Reading the interface between a nanobody and a DUF6457 protein

The target is a DUF6457 domain-containing protein, possibly just one domain of it, with this sequence: MTVMDDWVTAACAELDLDPAEVSVPMVLDLAKDVAHQVLRPGAPVSAYLLGVAVGRGADPAATAARLSRLAGSWPVELDGTAPTG

The starting binder is a nanobody of 117 residues: QVQLQESGGGLVEAGGSLRLSCLGSGLTIKYYKMGWFRQAPGKEREFVASIKSGDGTTNYADSVKGRFTISRDNAKNTVYLQMSSLKPEDTAVYYCAGRSGGEDQVWGQGTQVTVSS

Here is the predicted structure of the unmutated complex.
């Protein structure tokens, strides 16, 4: 039993949700992909967007995978201009 | 602390081959767009090659297409530049660079490549 497990259980009870329907590892993996490849504040926003899509009937795993692929292909530009030191 | 460390530079005859390595410390290159730039004496630093973090899509400057190959080994936290059919105009200091999301870009210290005719 972890603090995360206890928290999720309590939060689900507050919201009348079944914690068995929640995949914490899936959400954390998505959050990592977005935080590292897009920007850190995008991680909680993406988790929220996933929840909105799932609440409208989208498949959780497929939707998280779509967002993770988007994060991995997110445009990042390398700049050839270097400070002189 | 975050560092990129290049190695593998040296003197090589025209037509020869050389492999550069870029080892990351304090960062996980898996999440980084990684690339190589080069700067010849008296010239501006120019793009050579890049490799995306996610799908590994590569991009090359026209001057090196077909001769250079960028690759990465995430398990070794290392990026490579395989250089073939080298020409004297490839002579430069080669710099490794990396960027994650909107964060500041990280640079290595550079490694000298000299191609003799």
């Amino acid at each position: 039993m972890t603090v995360m497990d206890d928290w999720v259980t309590a939060a689900c009870a507050e919201l009348d949700l079944d914690p068995a329907e929640v995949s914490v590892p899936m959400v954390l993996d998505l959050a990592k992909d977005v935080a590292h490849q897009v920007l850190r504040p995008g991680a909680p926003v993406s988790a929220y967007l996933l929840g909105v899509a799932v609440g409208r009937g989208a498949d959780p795993a497929a939707t998280a995978a779509r967002l993770s692929r988007l994060a991995g292909s997110w445009p990042v530009e390398l700049d050839g201009t270097a400070p002189t030191g | 602390q975050v560092q990129l460390q290049e190695s593998g530079g040296g003197l090589v005859e025209a037509g020869g081959s050389l492999r550069l390595s870029c080892l990351g410390s304090g960062l996980t290159i898996k999440y980084y767009k990684m690339g190589w730039f080069r700067q010849a004496p008296g010239k501006e630093r120019e793009f050579v090659a890049s490799i995306k973090s996610g799908d590994g899509t590569t991009n090359y400057a026209d001057s090196v297409k077909g001769r250079f190959t960028i690759s990465r080994d995430n398990a070794k936290n290392t990026v490579y530049l395989q250089m073939s059919s080298l020409k004297p105009e490839d002579t430069a200091v080669y710099y490794c660079a990396g960027r994650s999301g909107g964060e500041d870009q990280v640079w290595g210290q550079g490694t000298q490549v000299t191609v003799s005719s």

Residues are numbered sequentially along each chain, not by an antibody scheme. All complexes here are computer models, and every binding outcome is a prediction drawn from them, not a measurement.

The starting design uses all three binding loops. In CDR1, Y31 rests against the target's helical H36 and Q37, while K33 lies on the target's loop residues V76 and L78 and hydrogen bonds to the V76 backbone. In CDR2, S53 bonds to target Q37 and G54 to the backbone of target G72. In CDR3, R99, S100, G102 and Q105 bond to the target backbone at E77, H36, V38 and D79, respectively. Framework residues F37 and W107 lie along the target loop from L78 to G80.

Each mutant is compared with the baseline, the best design so far. Replacements are always in the binder, and are kept only when the mutant becomes the new baseline.

What does R99W do in CDR3?

Prediction: Affinity is much lower. Arginine lies against target V76 and hydrogen bonds to the backbone of E77, whereas the tryptophan mutant cannot be placed reliably. A rigid ring system is probably a poor substitute for a long, flexible hydrogen bond donor.

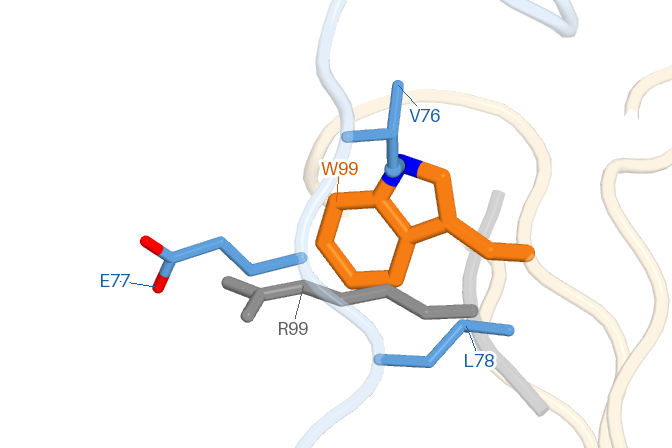
R99W is shown near target V76, E77 and L78, with the old side chain gray, the new one orange and target residues blue. Here and below, any dashes link polar atoms that lie close in one sampled model; only those that persist from model to model count as bonds in the text.

How does K52L in CDR2 affect binding?

Prediction: It is harmless, with no clear gain. Lysine has no consistent partner, and leucine only grazes target G72 and S73. Elsewhere, binder Y31 gains contact with target K32, while binder S100 loses its bond to target H36. The baseline keeps K52.

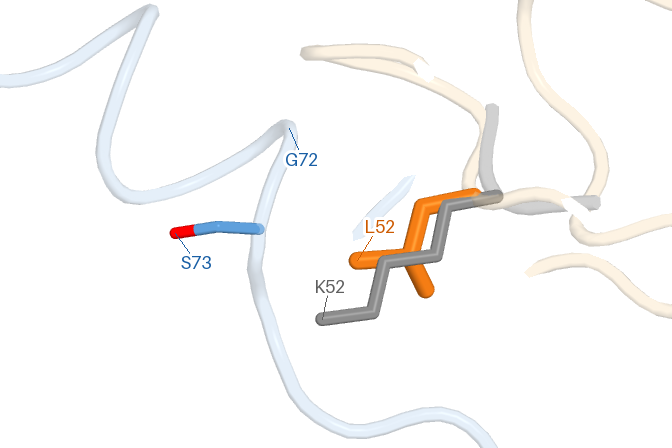
K52L is shown with target G72 and S73.

What follows from reversing a CDR1 charge with K33E?

Prediction: Binding weakens. Lysine covers target V76 and L78 and donates a hydrogen bond to the V76 backbone. With glutamate, the binder's position is uncertain. A carboxylate cannot donate that bond, and the target's nearby acidic residues may repel it.

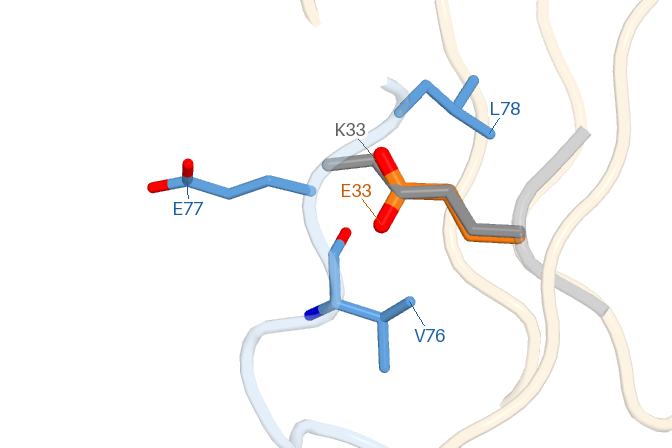
K33E is shown with target V76, E77 and L78.

How do Y31N in CDR1 and G101I in CDR3 fare together?

Prediction: The pair is harmful. In the baseline, tyrosine leans on target H36 and Q37, and glycine just brushes H36, Q37, V38 and V76. The mutant has no dependable modeled arrangement. Losing the ring, crowding the glycine site, or both could be responsible.

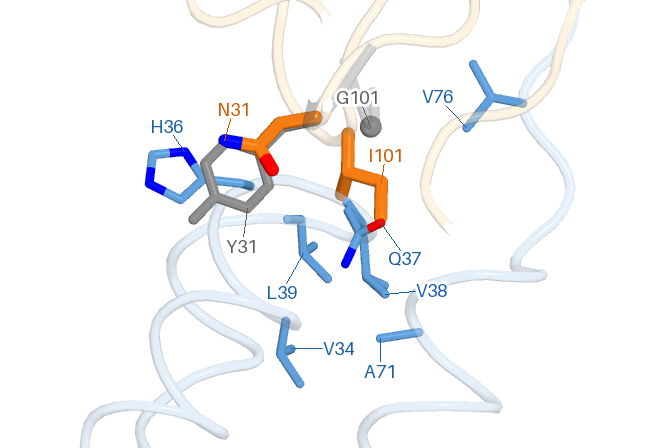
Y31N and G101I, laid onto the earlier design's pose, are shown with target residues including H36, Q37, V38 and V76.

What happens with S53G in CDR2?

Prediction: Affinity is about unchanged. Serine hydrogen bonds to target Q37, and glycine makes no lasting contact, so that bond appears to contribute little. S53 stays in the baseline.

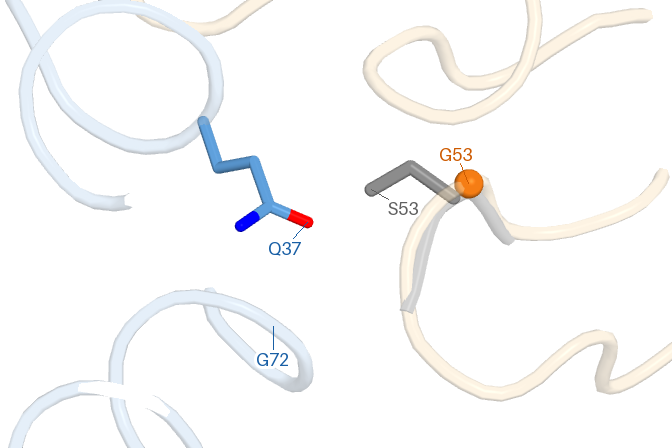
S53G is shown with target Q37 and G72.

What is the effect of Y31Q with Q105K in CDR3?

Prediction: Binding is greatly weakened. Before the change, tyrosine contacts target H36 and Q37, while glutamine lies along L78 and D79 and bonds to the D79 backbone. Afterward, no reliable binding arrangement emerges. Both ends of the interface change at once, so neither replacement can be singled out.

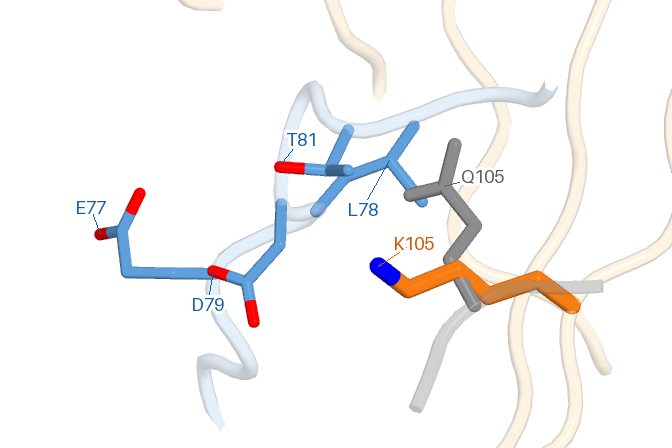
Q105K is shown with target E77, L78, D79 and T81.

How does M34L in CDR1 combine with G102Q in CDR3?

Prediction: Affinity is higher, and this mutant becomes the baseline. Binder position 34 only skims target L78, whether methionine or leucine. At 102, glycine's backbone bond to target V38 gives way to glutamine resting on L39. Binder K52 also gains a bond to the target's S73 backbone, and G101 a backbone bond to H36. The new contacts may explain the gain, but the credit belongs to the pair.

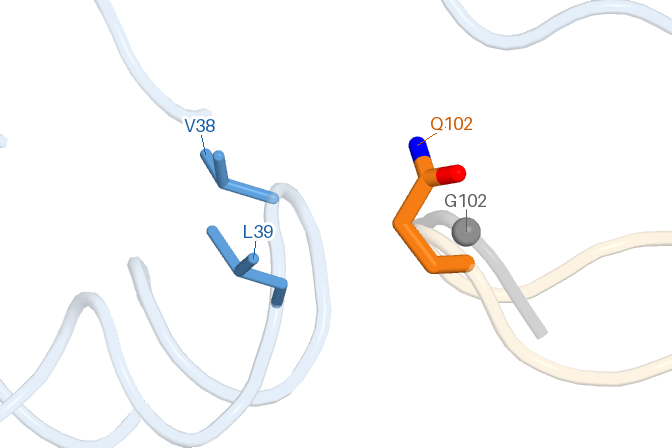
G102Q is shown with target V38 and L39.

What does adding a methyl group through G101A do?

Prediction: It is harmful. Alanine keeps glycine's backbone bond to target H36 and adds contact with Q37 and V38. However, binder S100 loses its bond to H36, and K52 its bond to S73. Even a small side chain seems to shift the fit, so extra contact at one position need not help the whole.

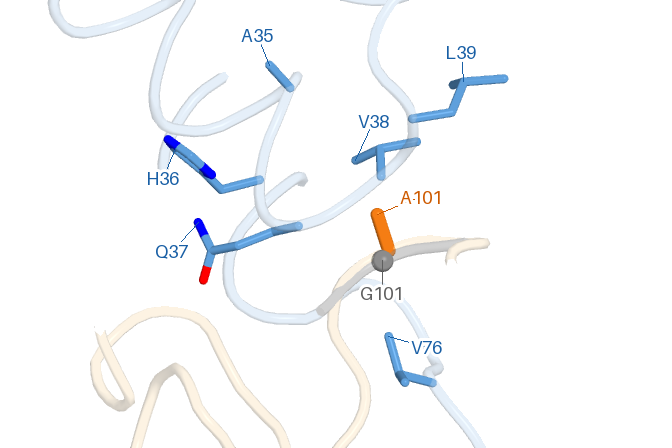
G101A is shown with target H36, Q37, V38 and neighboring residues.

How does the binder respond to Q102F?

Prediction: Affinity is lower. Glutamine rests on target L39. Phenylalanine loses that contact, although its backbone bonds to target V38. A hydrophobic ring might seem a natural partner for leucine, but the flexible glutamine apparently reaches it more easily.

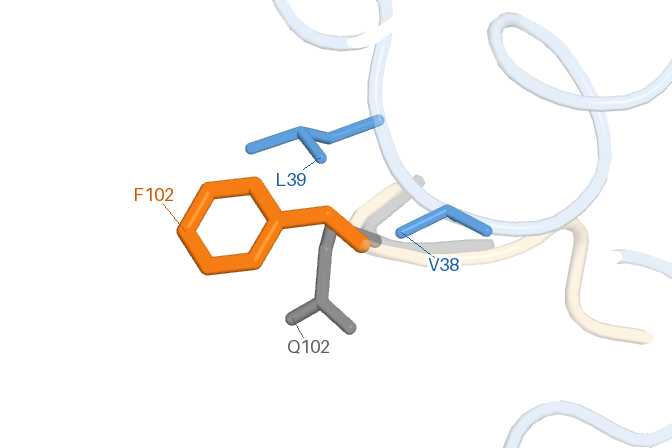
Q102F is shown with target V38 and L39.

What does K52L do now that the baseline carries L34 and Q102?

Prediction: It strengthens binding and is carried forward. Lysine's hydrogen bond to the backbone of target S73 is exchanged for leucine packing against that residue. The same replacement was neutral earlier, when it made only glancing contact. The intervening changes may have positioned CDR2 to make use of it.

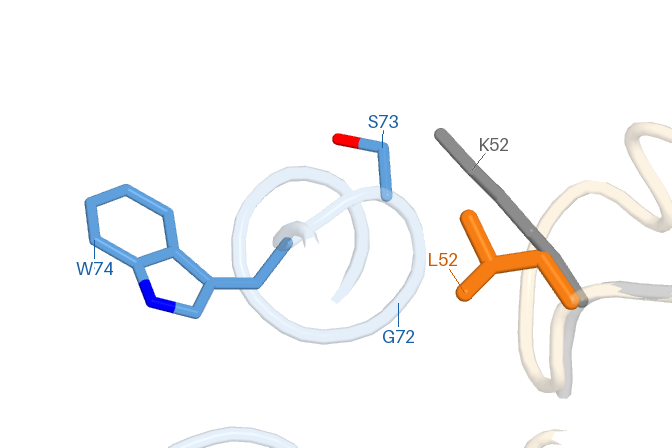
K52L is shown with target G72, S73 and W74.

What comes of G98Y and E103D, both in CDR3?

Prediction: The pair is very harmful. In the baseline, glycine lightly touches target L78, and glutamate forms a salt bridge with target R40. The mutant cannot be positioned with confidence. Tyrosine may be too bulky, or aspartate too short despite its matching charge, and this mutant cannot separate those possibilities.

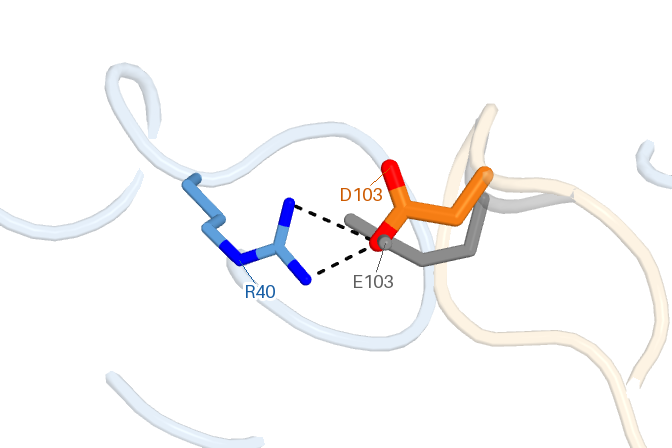
E103D is shown with target R40.

How does S53H change things in CDR2?

Prediction: Binding strengthens, and H53 joins the baseline. Serine contacts only target Q37. Histidine fits against Q37, G72 and V76 and hydrogen bonds to the backbones of A71 and W74. The backbone bond to target G72 also passes from binder G54 to D55. A polar ring seems well suited to this spot, where it can both fill space and bond to exposed backbone.

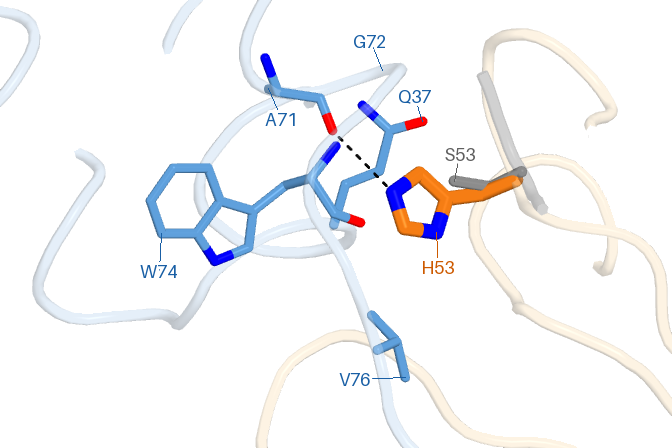
S53H is shown with target Q37, A71, G72, W74 and V76.

What results from L34M together with H53N?

Prediction: Affinity is far lower. Binder position 34 stays at the fringe of target L78. Asparagine bonds to target Q37 but lacks histidine's packing and its bonds to A71 and W74. The bond to target G72 returns from binder D55 to G54, while G54 loses a bond to Q37 and D55 leaves S73. The contacts point toward loss of the ring, though an effect of methionine cannot be excluded.

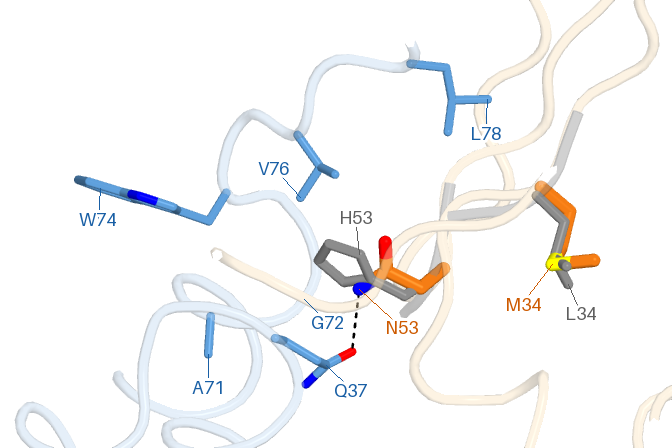
H53N and L34M are shown with target Q37, A71, G72, W74, V76 and L78.

What about I29F in CDR1 with D104P in CDR3?

Prediction: The pair is helpful and both replacements are kept. Neither position has a consistent target contact before or after, and binder G54 loses its bond to target Q37, so the contacts do not explain the gain. Phenylalanine might support CDR1 from within, or proline might stiffen CDR3, but both ideas are conjecture.

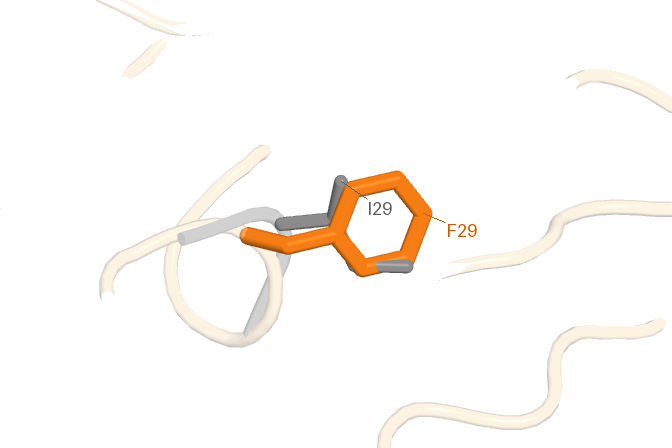
I29F is shown, with no target residue close enough to be drawn.

How do D55V in CDR2 and G101T in CDR3 act together?

Prediction: They weaken binding sharply. Valine keeps aspartate's backbone bond to target G72 and its contact with S73, and also packs on G72. Threonine trades glycine's bond to target H36 for contact with Q37 and V38 and a bond to the V38 backbone. Binder H53 gains a bond to Q37 but loses its hold on A71 and V76, and R99 loses its bond to target E77. The result fits a preference for glycine at 101, although valine may share the blame.

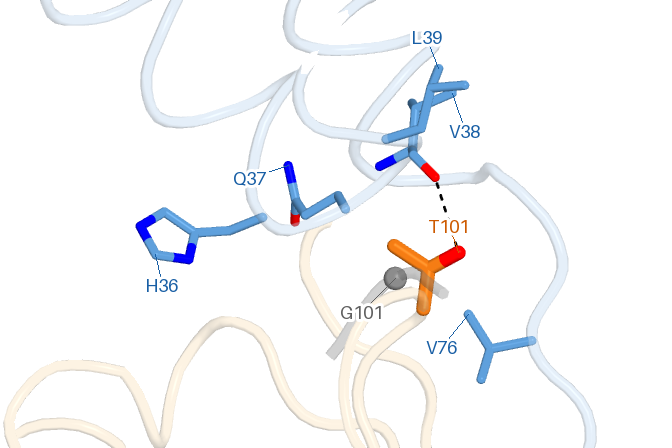
G101T is shown with target H36, Q37, V38, L39 and V76.

What does an acidic side chain do in L52E?

Prediction: Affinity is lower. Leucine lies against target S73, while glutamate finds no steady partner. Binder D55 loses its contacts with G72 and S73, and H53 exchanges its bond to A71 for one to Q37. Binder T28 and Y31 pick up contacts with target H36 and D33, but these apparently do not make up for a looser CDR2.

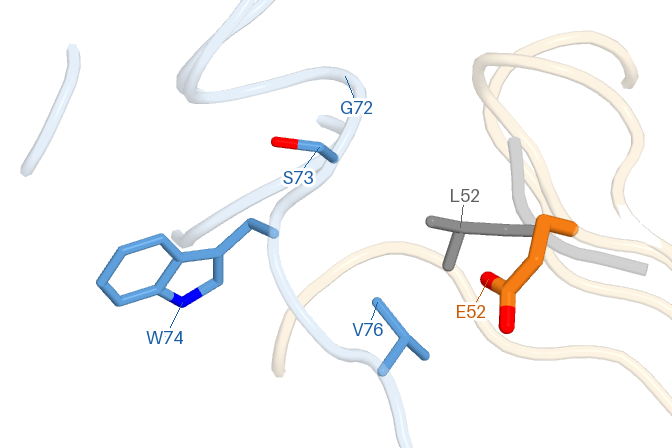
L52E is shown with target G72, S73, W74 and V76.

What happens when Q102F is paired with Q105H?

Prediction: Binding is much weaker. Phenylalanine only brushes target V38 and L39, giving up glutamine's closer contact with L39. Histidine at 105 preserves both the packing on target L78, D79 and A82 and the bond to the D79 backbone. Q102F was already predicted to be harmful alone, but the contacts do not explain why this loss is larger.

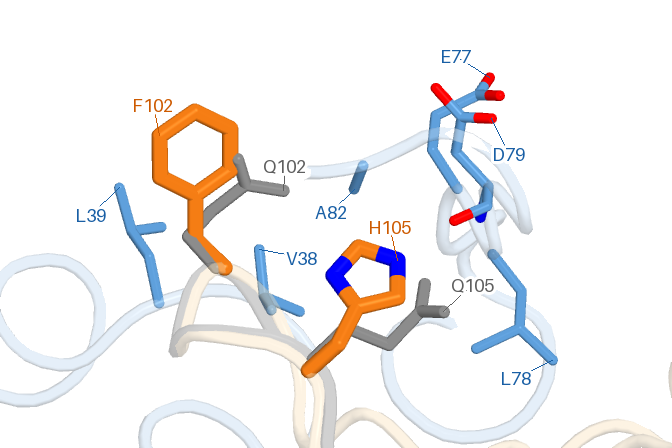
Q105H and Q102F are shown with target V38, L39, L78, D79 and A82.

How does the shorter side chain of L52V fare?

Prediction: It is very harmful. Valine does not maintain leucine's contact with target S73. Binder H53 loses its bonds to A71 and W74, bonding to G72 instead, and D55 loses its bond to G72. New contacts from binder T28 to target H36 and from Q102 to V38 do not compensate. Hydrophobicity alone seems insufficient here, and leucine's reach and shape probably help seat the loop.

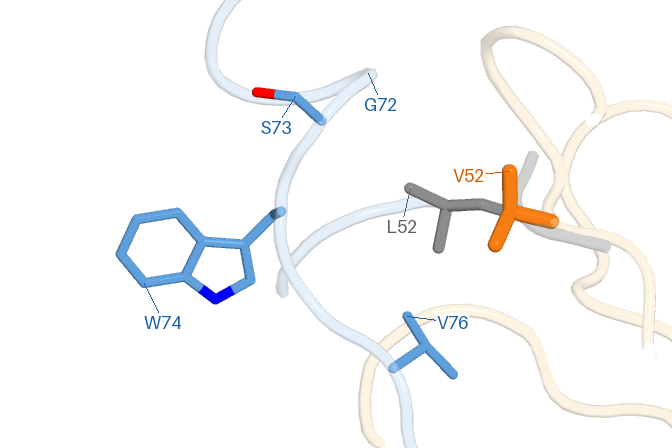
L52V is shown with target G72, S73, W74 and V76.

What is the effect of Y31L in CDR1?

Prediction: Affinity falls steeply. Leucine still contacts target H36 and Q37 but cannot make the hydrogen bond that tyrosine now forms with target D33. Binder D55 also loses G72 and S73, and Q102 loses L39. Tyrosine's ring and hydroxyl may help orient the whole binder, which would fit the poor predictions for the pairs containing Y31N and Y31Q.

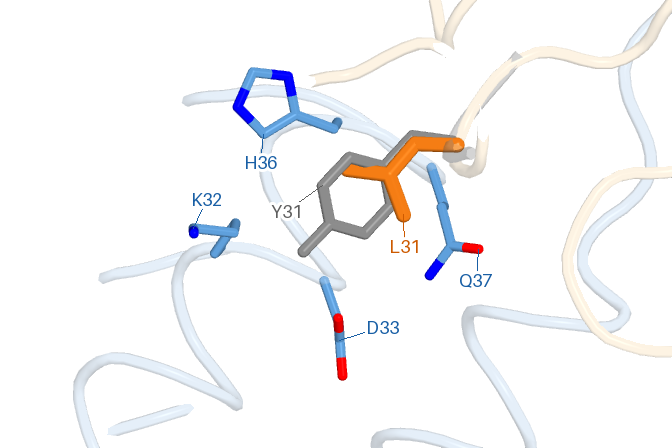
Y31L is shown with target K32, D33, H36 and Q37.

The best design overall carries I29F, M34L, K52L, S53H, G102Q and D104P. Its predicted affinity is far higher than that of the starting design, and its interface is modeled with confidence.

Its sequence is: QVQLQESGGGLVEAGGSLRLSCLGSGLTFKYYKLGWFRQAPGKEREFVASILHGDGTTNYADSVKGRFTISRDNAKNTVYLQMSSLKPEDTAVYYCAGRSGQEPQVWGQGTQVTVSS

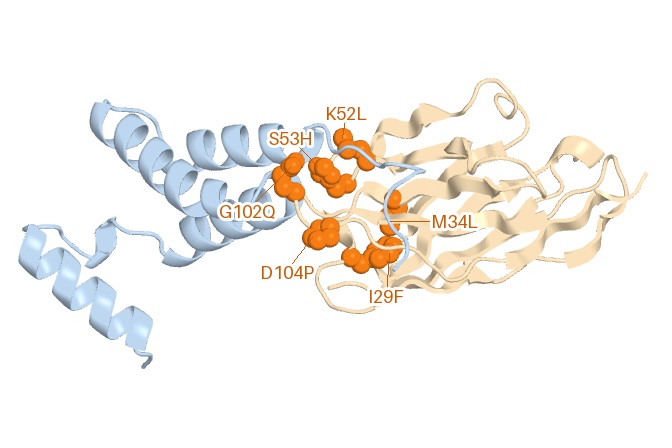
The whole final complex is shown with the target pale blue, the binder pale orange and the side chains that differ from the start as orange spheres.

For this target, the predictions favor a binder that combines close packing with hydrogen bonds to exposed backbone. Along the target loop from V76 to D79, they favor long hydrogen bond donors at binder K33 and R99, with Q105 alongside. Framework F37 and W107 also cover this loop and its continuation, though neither was varied. Near target A71 to W74, they favor leucine at binder 52 and the polar histidine ring at 53, with the backbone of D55 bonding to target G72.

Against the target stretch from D33 to R40, the predictions favor tyrosine at binder 31, glycine at 101 and glutamine at 102, with E103 paired to target R40. The evidence for E103 and Q105 comes only from paired replacements, as does that for L34, F29 and P104, which make little or no target contact.

The predictions argue against an acid at binder 33, tryptophan at 99, glutamate or valine at 52, losing the tyrosine at 31, adding a side chain at 101 and placing phenylalanine at 102. They favor judging each replacement across the whole interface, since a contact gained in one loop can come with losses in another.